# Editing a minibinder against a chorismate mutase

Target, chorismate mutase from Maricaulis: MTRSPLDRVRQEIDTVDAALVSLLARRHRLVTRAARLKSSSNLAVVDANRQEAVLSNARRSAELHGLAIDLIDRIWPEMIDFWVTYQNSLSDQSGMLPPASGTRLNQLVQPQEPHH

Starting minibinder, 64 residues: SSYTFEDWFDDLLADFEADMARARALRDAGYDPAEQSEELASLELTYEDLRQPYERYLRENPAQ

Predicted structure:
Amino acid sequence: MTRSPLDRVRQEIDTVDAALVSLLARRHRLVTRAARLKSSSNLAVVDANRQEAVLSNARRSAELHGLAIDLIDRIWPEMIDFWVTYQNSLSDQSGMLPPASGTRLNQLVQPQEPHH
Amino acid sequence: SSYTFEDWFDDLLADFEADMARARALRDAGYDPAEQSEELASLELTYEDLRQPYERYLRENPAQ
């Protein structure tokens, strides 16, 4: 052991953070693949039912692993919103999205389901 | 007990290894081979991205 216990824990955290970024990159590739499949049909870029399922699944997974659900509720909506903006950017390049500026997840789809 | 950070990360890598093996087997057996090739490439990118920082961590924290 050439490091303090605190330094070792910090290095473990850094390694986990690199893994998290790698998993986000994979998620990005999967969502991009899904967007290509939607563009071959009349499916909307934003799907409120799917977005609610993603959030519900993440909460269930957090409960299973002993992670605070509040963390999911803080992170997942922002990640989904970023993603919709990115998908709209791809559709705009293909000419599928009406206005490019000012378009947001909340403006495209307004789910009215209570969340907790 | 004695379940370490290294054990946990090794298990994570093993999960990806199993997923890659399954995608490869399905591709080679002809089940949606274009889809399996895309999945395999994505898994391989993720695996490499996980492995590199972990291998650096191991070099900096050798076992005793």

The site ran along a helical face of the target, from polar R8, Q11 and E12, through a less polar middle (T15, V16, A18, A19, S22, L23), to the positively charged R26, R29, R33 and R36. The binder met it with two helices. Every structure and binding effect here was computed, not measured. Each variant was built on the template, the best design so far.

## Variant 1

S2E, E35D and E60A came together. The binder's loop residue S2 and helix 2 residue E35 had no steady target contact, while E60 hydrogen-bonded to target Q11. Benchmarked against the starting design, the variant ranked higher for predicted binding and became the template.

D35 formed a salt bridge with target R33, E2 made no steady contact, and A60 only grazed target R3 and Q11. The new charge pair may have helped, but no edit was isolated.

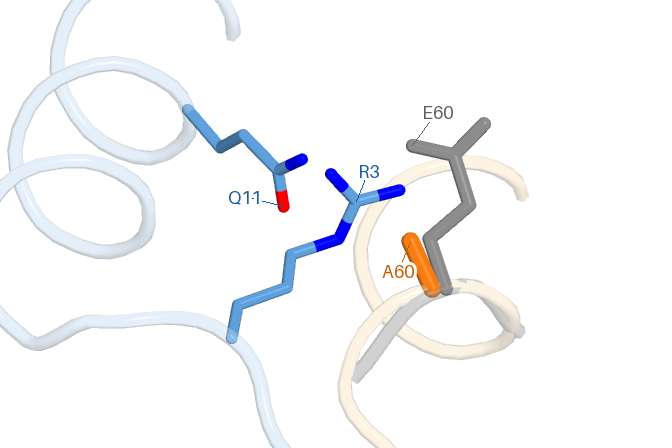
E60A near target R3 and Q11, with the old side chain gray, the new one orange and target residues blue. These views use one predicted model apiece and draw its polar contacts as dashes; the text goes by what most predictions agree on, which may be fewer bonds.

## Variant 2

S42D replaced a helix 2 serine that hydrogen-bonded to target R26 and R29. Checked in silico, it looked like an upgrade and was carried forward.

D42 formed salt bridges with both arginines and packed against R29, although binder W8 lost contact with target V16. A short, negatively charged side chain probably suited this positive patch better than a neutral hydroxyl.

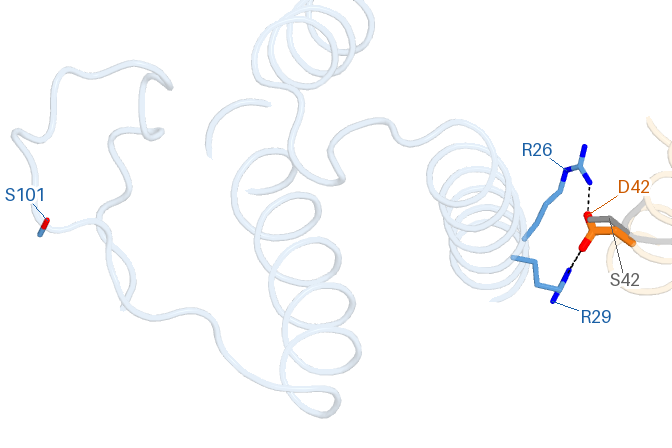
S42D with target R26, R29 and S101.

## Variant 3

D35Y and L50M both altered helix 2. D35 no longer held a steady contact in the template, and L50 packed against target A19 and S22. Carrying these edits, the modelled complex appeared more stable, so it became the template.

Y35 both hydrogen-bonded to target R33 and packed against it. M50 kept only the A19 contact, while binder T46 gained packing with S22. Tyrosine's ring and hydroxyl can each engage an arginine, which may explain the gain, though M50 could have contributed.

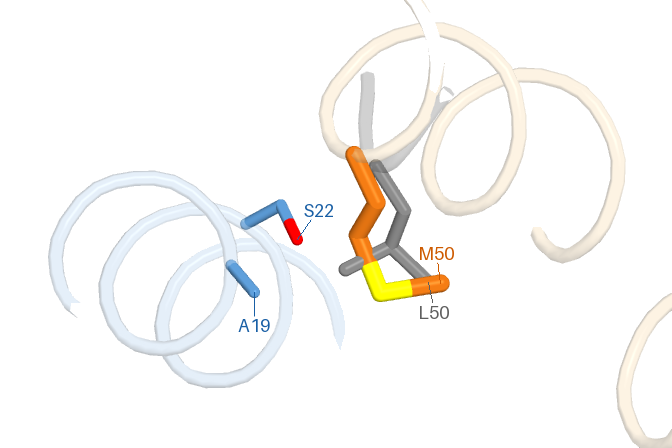
L50M with target A19 and S22.

## Variant 4

D42F put an aromatic ring in place of the aspartate bridging target R26 and R29. There was reason to expect much weaker binding, and the template stayed.

No reliable bound arrangement emerged. Phenylalanine cannot form salt bridges, and its bulk may have crowded the arginines.

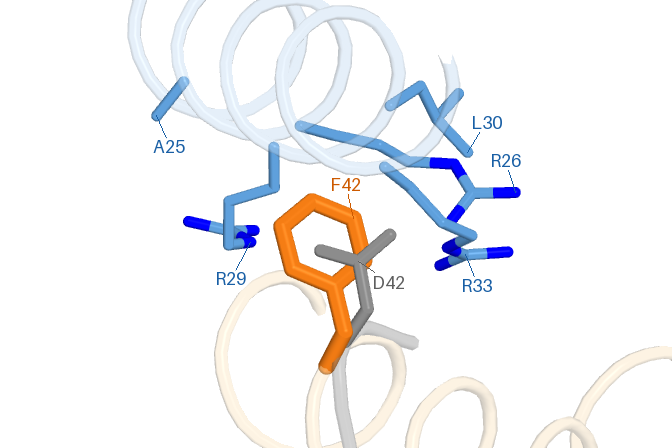
D42F placed on the template's pose, with target A25, R26, R29, L30 and R33.

## Variant 5

F16W, Y35F and N61L were combined. F16, in helix 1, packed against target L23, Y35 engaged target R33, and loop residue N61 hydrogen-bonded to target Q11. The variant ranked far below the template for predicted binding and was dropped.

W16 reached target L23 and R26, and L61 packed against target R8, but F35 only brushed R33. Binder E38 also lost its salt bridge to target R36. The lost polar contacts may have outweighed the added packing.

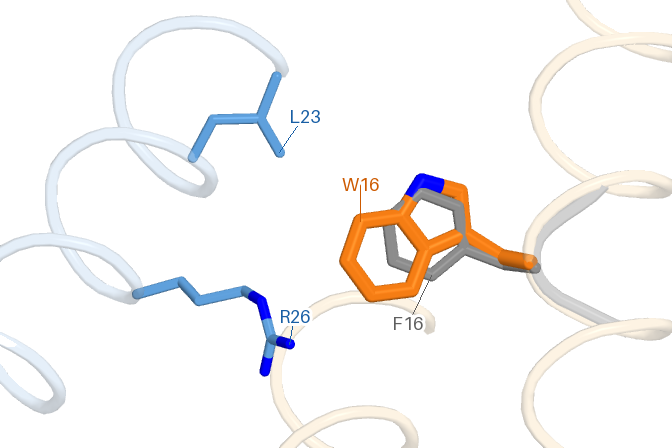
F16W with target L23 and R26.

## Variant 6

Y35D, E38Q and A60S all fell in helix 2. Y35 and E38 lay against target R33, E38 also paired with R36, and A60 grazed target R3 and Q11. In silico, the combination looked like a downgrade and was not kept.

D35 formed a salt bridge with R33, but binder E39 lost its own. Q38 kept the packing without the R36 bridge, and S60 hardly reached Q11. A looser hold on these arginines was a plausible cause.

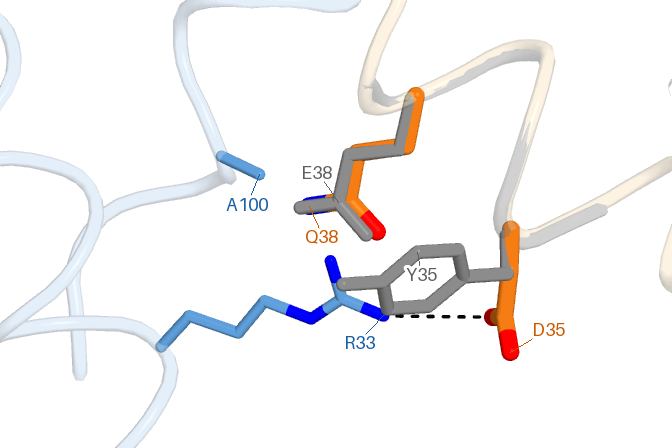
E38Q and Y35D with target R33 and A100.

## Variant 7

E38I, L45Y and Y57L spanned helix 2. E38 contacted target R33 and R36, and L45 packed against R29. Y57 hydrogen-bonded to target R8 and E12 and packed against Q11 and E12. The modelled complex appeared about as stable as the template, which was retained.

I38 scarcely touched R33, while Y45 and L57 kept their predecessors' packing. Binder D49 gained a hydrogen bond to target S22, and M50 reached target L23. Either these gains compensated, or the polar bonds of E38 and Y57 were dispensable.

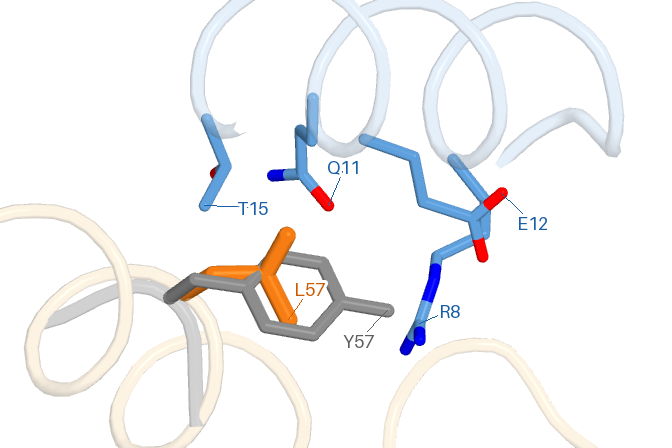
Y57L with target R8, Q11, E12 and T15.

## Variant 8

E38K, L45Y and N61A replaced the binder's partners for target R33 and R36, R29, and Q11, respectively. Binding was expected to be much weaker, so the edits were discarded.

Y45 still packed against R29, but K38 and A61 made only glancing contacts, and binder D42 lost its R29 packing. Since variant 7 had tolerated Y45 and an uncharged position 38, suspicion fell on the positive lysine near target arginines, or on the lost Q11 hydrogen bond.

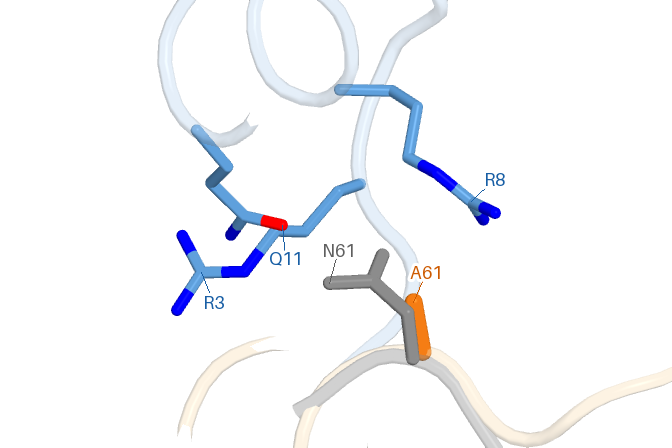
N61A with target R3, R8 and Q11.

## Variant 9

E38R, L43K and N61R introduced three positive side chains. E38 had paired with target R36, L43 in helix 2 had packed against R26, and N61 had bonded to Q11. Against the template, the variant ranked far lower for predicted binding and was set aside.

R38 found no steady partner, K43 sat near target R26, and R61 near target R8. Binder Y35 also lost its hold on R33. Repulsion between like charges was the likely problem.

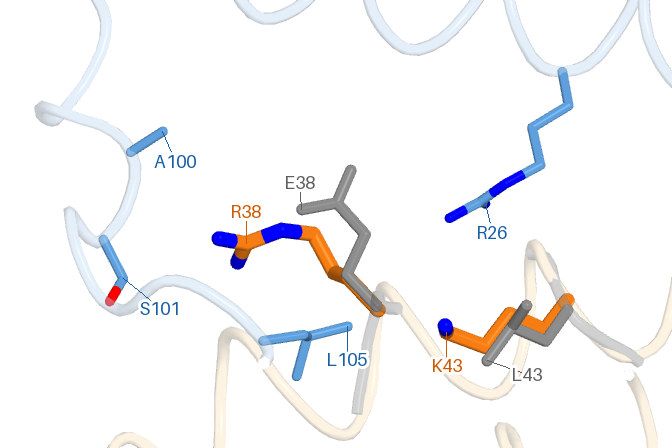
E38R and L43K with target R26, A100, S101 and L105.

## Variant 10

D42Q, Y57H and A60I changed the aspartate bridging target R26 and R29, the tyrosine against R8, Q11 and E12, and the alanine grazing R3 and Q11. The computed result was a large downgrade, leaving the template in place.

The binder could not be placed with confidence. Trading D42 for a longer, neutral side chain may have contributed, but the edits could not be separated.

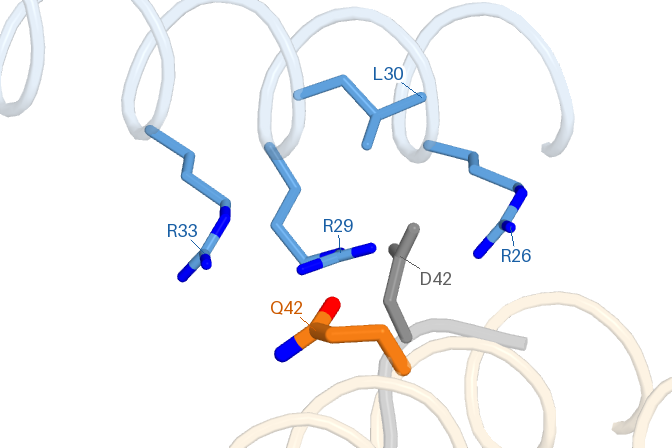
D42Q with target R26, R29, L30 and R33.

## Variant 11

D42W alone replaced the partner of target R26 and R29 with tryptophan. The modelled complex appeared far less stable, and the edit was rejected.

Again, no trustworthy pose emerged. With serine workable, aspartate better and both aromatics poor in the predictions, this position seemed to need a small polar residue, preferably acidic.

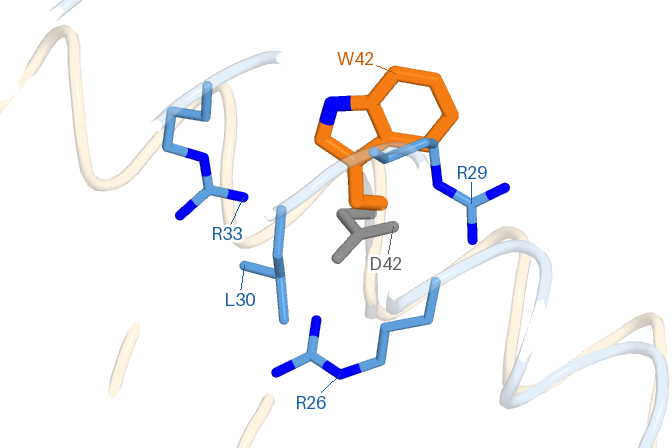
D42W placed on the template's pose, with target R26, R29, L30 and R33.

## Variant 12

F5Q, Y35F and Y57W altered three aromatics. F5, in helix 1, packed against target E12, T15 and V16, Y35 engaged R33, and Y57 contacted R8, Q11 and E12. There was reason to expect much weaker binding, and the template stood.

Q5 touched only E12. F35 and W57 still packed, with W57 also reaching T15, but both lost their hydrogen bonds. Uncovering the target's nonpolar V16 may have added to that cost.

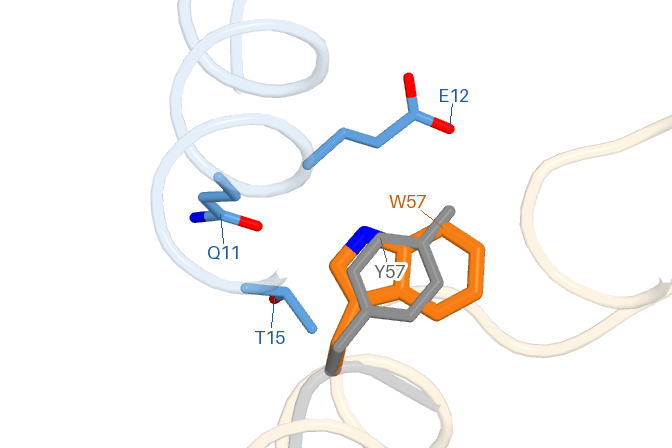
Y57W with target Q11, E12 and T15.

## Variant 13

L43K and Y57Q replaced the leucine against target R26 and the tyrosine against R8, Q11 and E12. The variant ranked far below the template for predicted binding and was not adopted.

K43 again sat close to R26, and binder Y35 lost its hydrogen bond to R33. Q57 packed against Q11 and bonded to target T15, but left R8 and E12. The resemblance to variant 9 suggested repulsion at position 43, without excluding a cost from Q57.

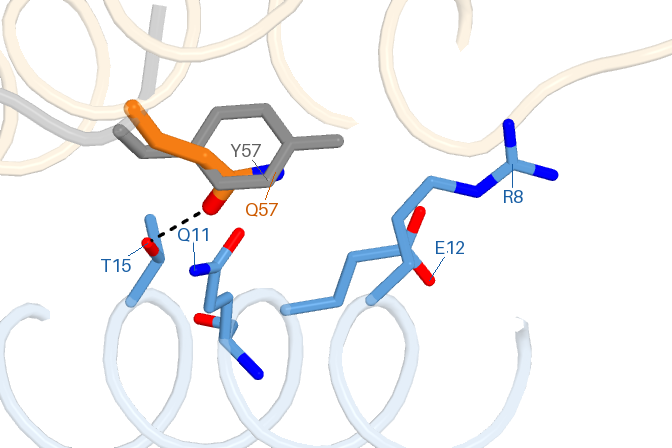
Y57Q with target R8, Q11, E12 and T15.

## Variant 14

A60M lengthened a side chain that only skimmed target R3 and Q11. Checked in silico, it looked like a wash, so A60 stayed.

M60 packed against Q11 and gained a backbone hydrogen bond with R3. These extra contacts brought no clear predicted benefit, perhaps because they lay at the interface's edge.

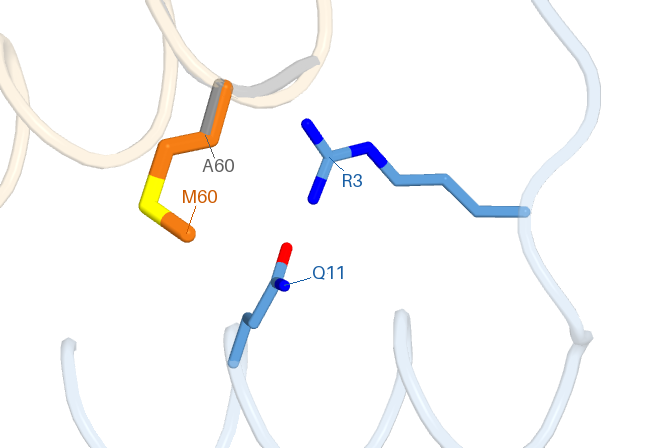
A60M with target R3 and Q11.

## Variant 15

Y57R replaced the ring that packed against target Q11 and E12 and hydrogen-bonded to R8 and E12. With this edit, the modelled complex appeared less stable, and Y57 was kept.

R57 made only a hydrogen bond to target T15, and binder E6 lost its salt bridge to target R8. Given that variant 7 had tolerated leucine here, lost packing or added positive charge probably mattered more than the missing hydroxyl.

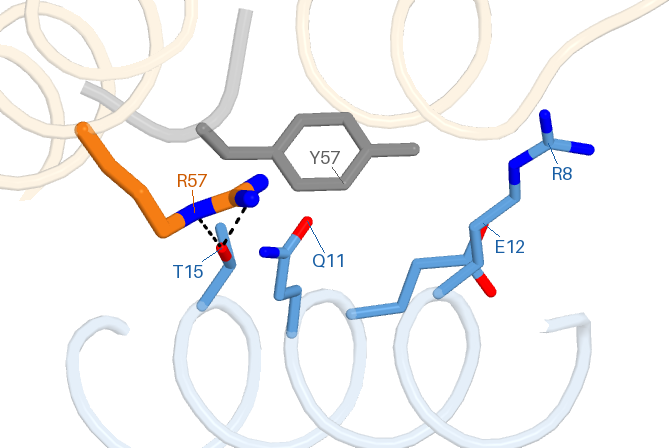
Y57R with target R8, Q11, E12 and T15.

## Variant 16

F9M and M50L edited both helices. F9 packed against target T15 and A19, and M50 against A19. Binding was expected to be weaker, so neither edit was kept.

M9 touched only T15. L50 contacted A19 and S22, while binder T46 lost its S22 packing and binder E6 lay near the like-charged target E12. The contacts did not single out a cause.

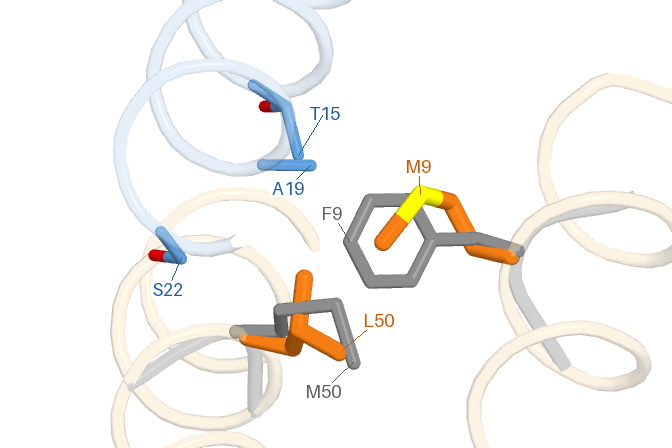
M50L and F9M with target T15, A19 and S22.

## Variant 17

F9H and L45F replaced the binder residues lying against target T15 and A19, and against R29, respectively. The variant ranked about equally with the template for predicted binding and did not replace it.

H9 scarcely reached T15, while F45 kept the R29 packing. Either F9's contacts were dispensable or F45 offset their loss.

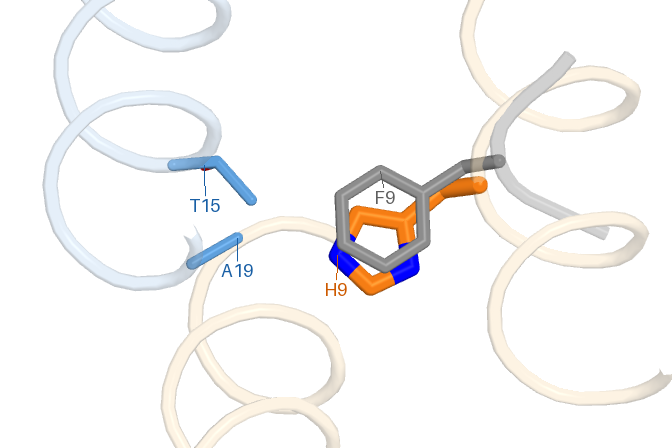
F9H with target T15 and A19.

## What this target wants from a binder

The best design was variant 3, carrying S2E, E35Y, S42D, L50M and E60A relative to the start. It ranked far above the starting design for predicted binding, with a confidently modelled interface.

Final sequence: SEYTFEDWFDDLLADFEADMARARALRDAGYDPAYQSEELADLELTYEDMRQPYERYLRANPAQ

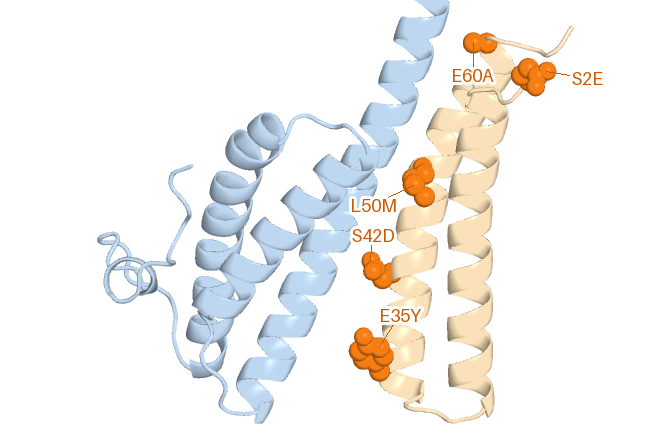
The final complex, with the target pale blue, the binder pale orange and side chains that differ from the start as orange spheres.

The predictions most clearly favored a short acid at binder position 42, bridging target R26 and R29. Around it, they favored tyrosine at 35 against R33, leucine at 43 against R26, and glutamates at 38 and 39, although the acid at 38 was not indispensable.

Along the rest of the site, the favored design packed F5, F9, F16 and M50 against the target's less polar middle, with Y57 against Q11 and E12 and N61 bonded to Q11. Most of these were edited only in combination, so their individual importance remained uncertain. Position 57 seemed to need hydrophobic packing of suitable size, while 45 accepted aromatics and 60 took alanine or methionine.

The predictions argued against bulky aromatics at 42 and against arginine at 57. With less certainty, they also disfavored removing the hydroxyl of Y35 and placing positive charge at 38, 43 or 61, near the target's own arginines.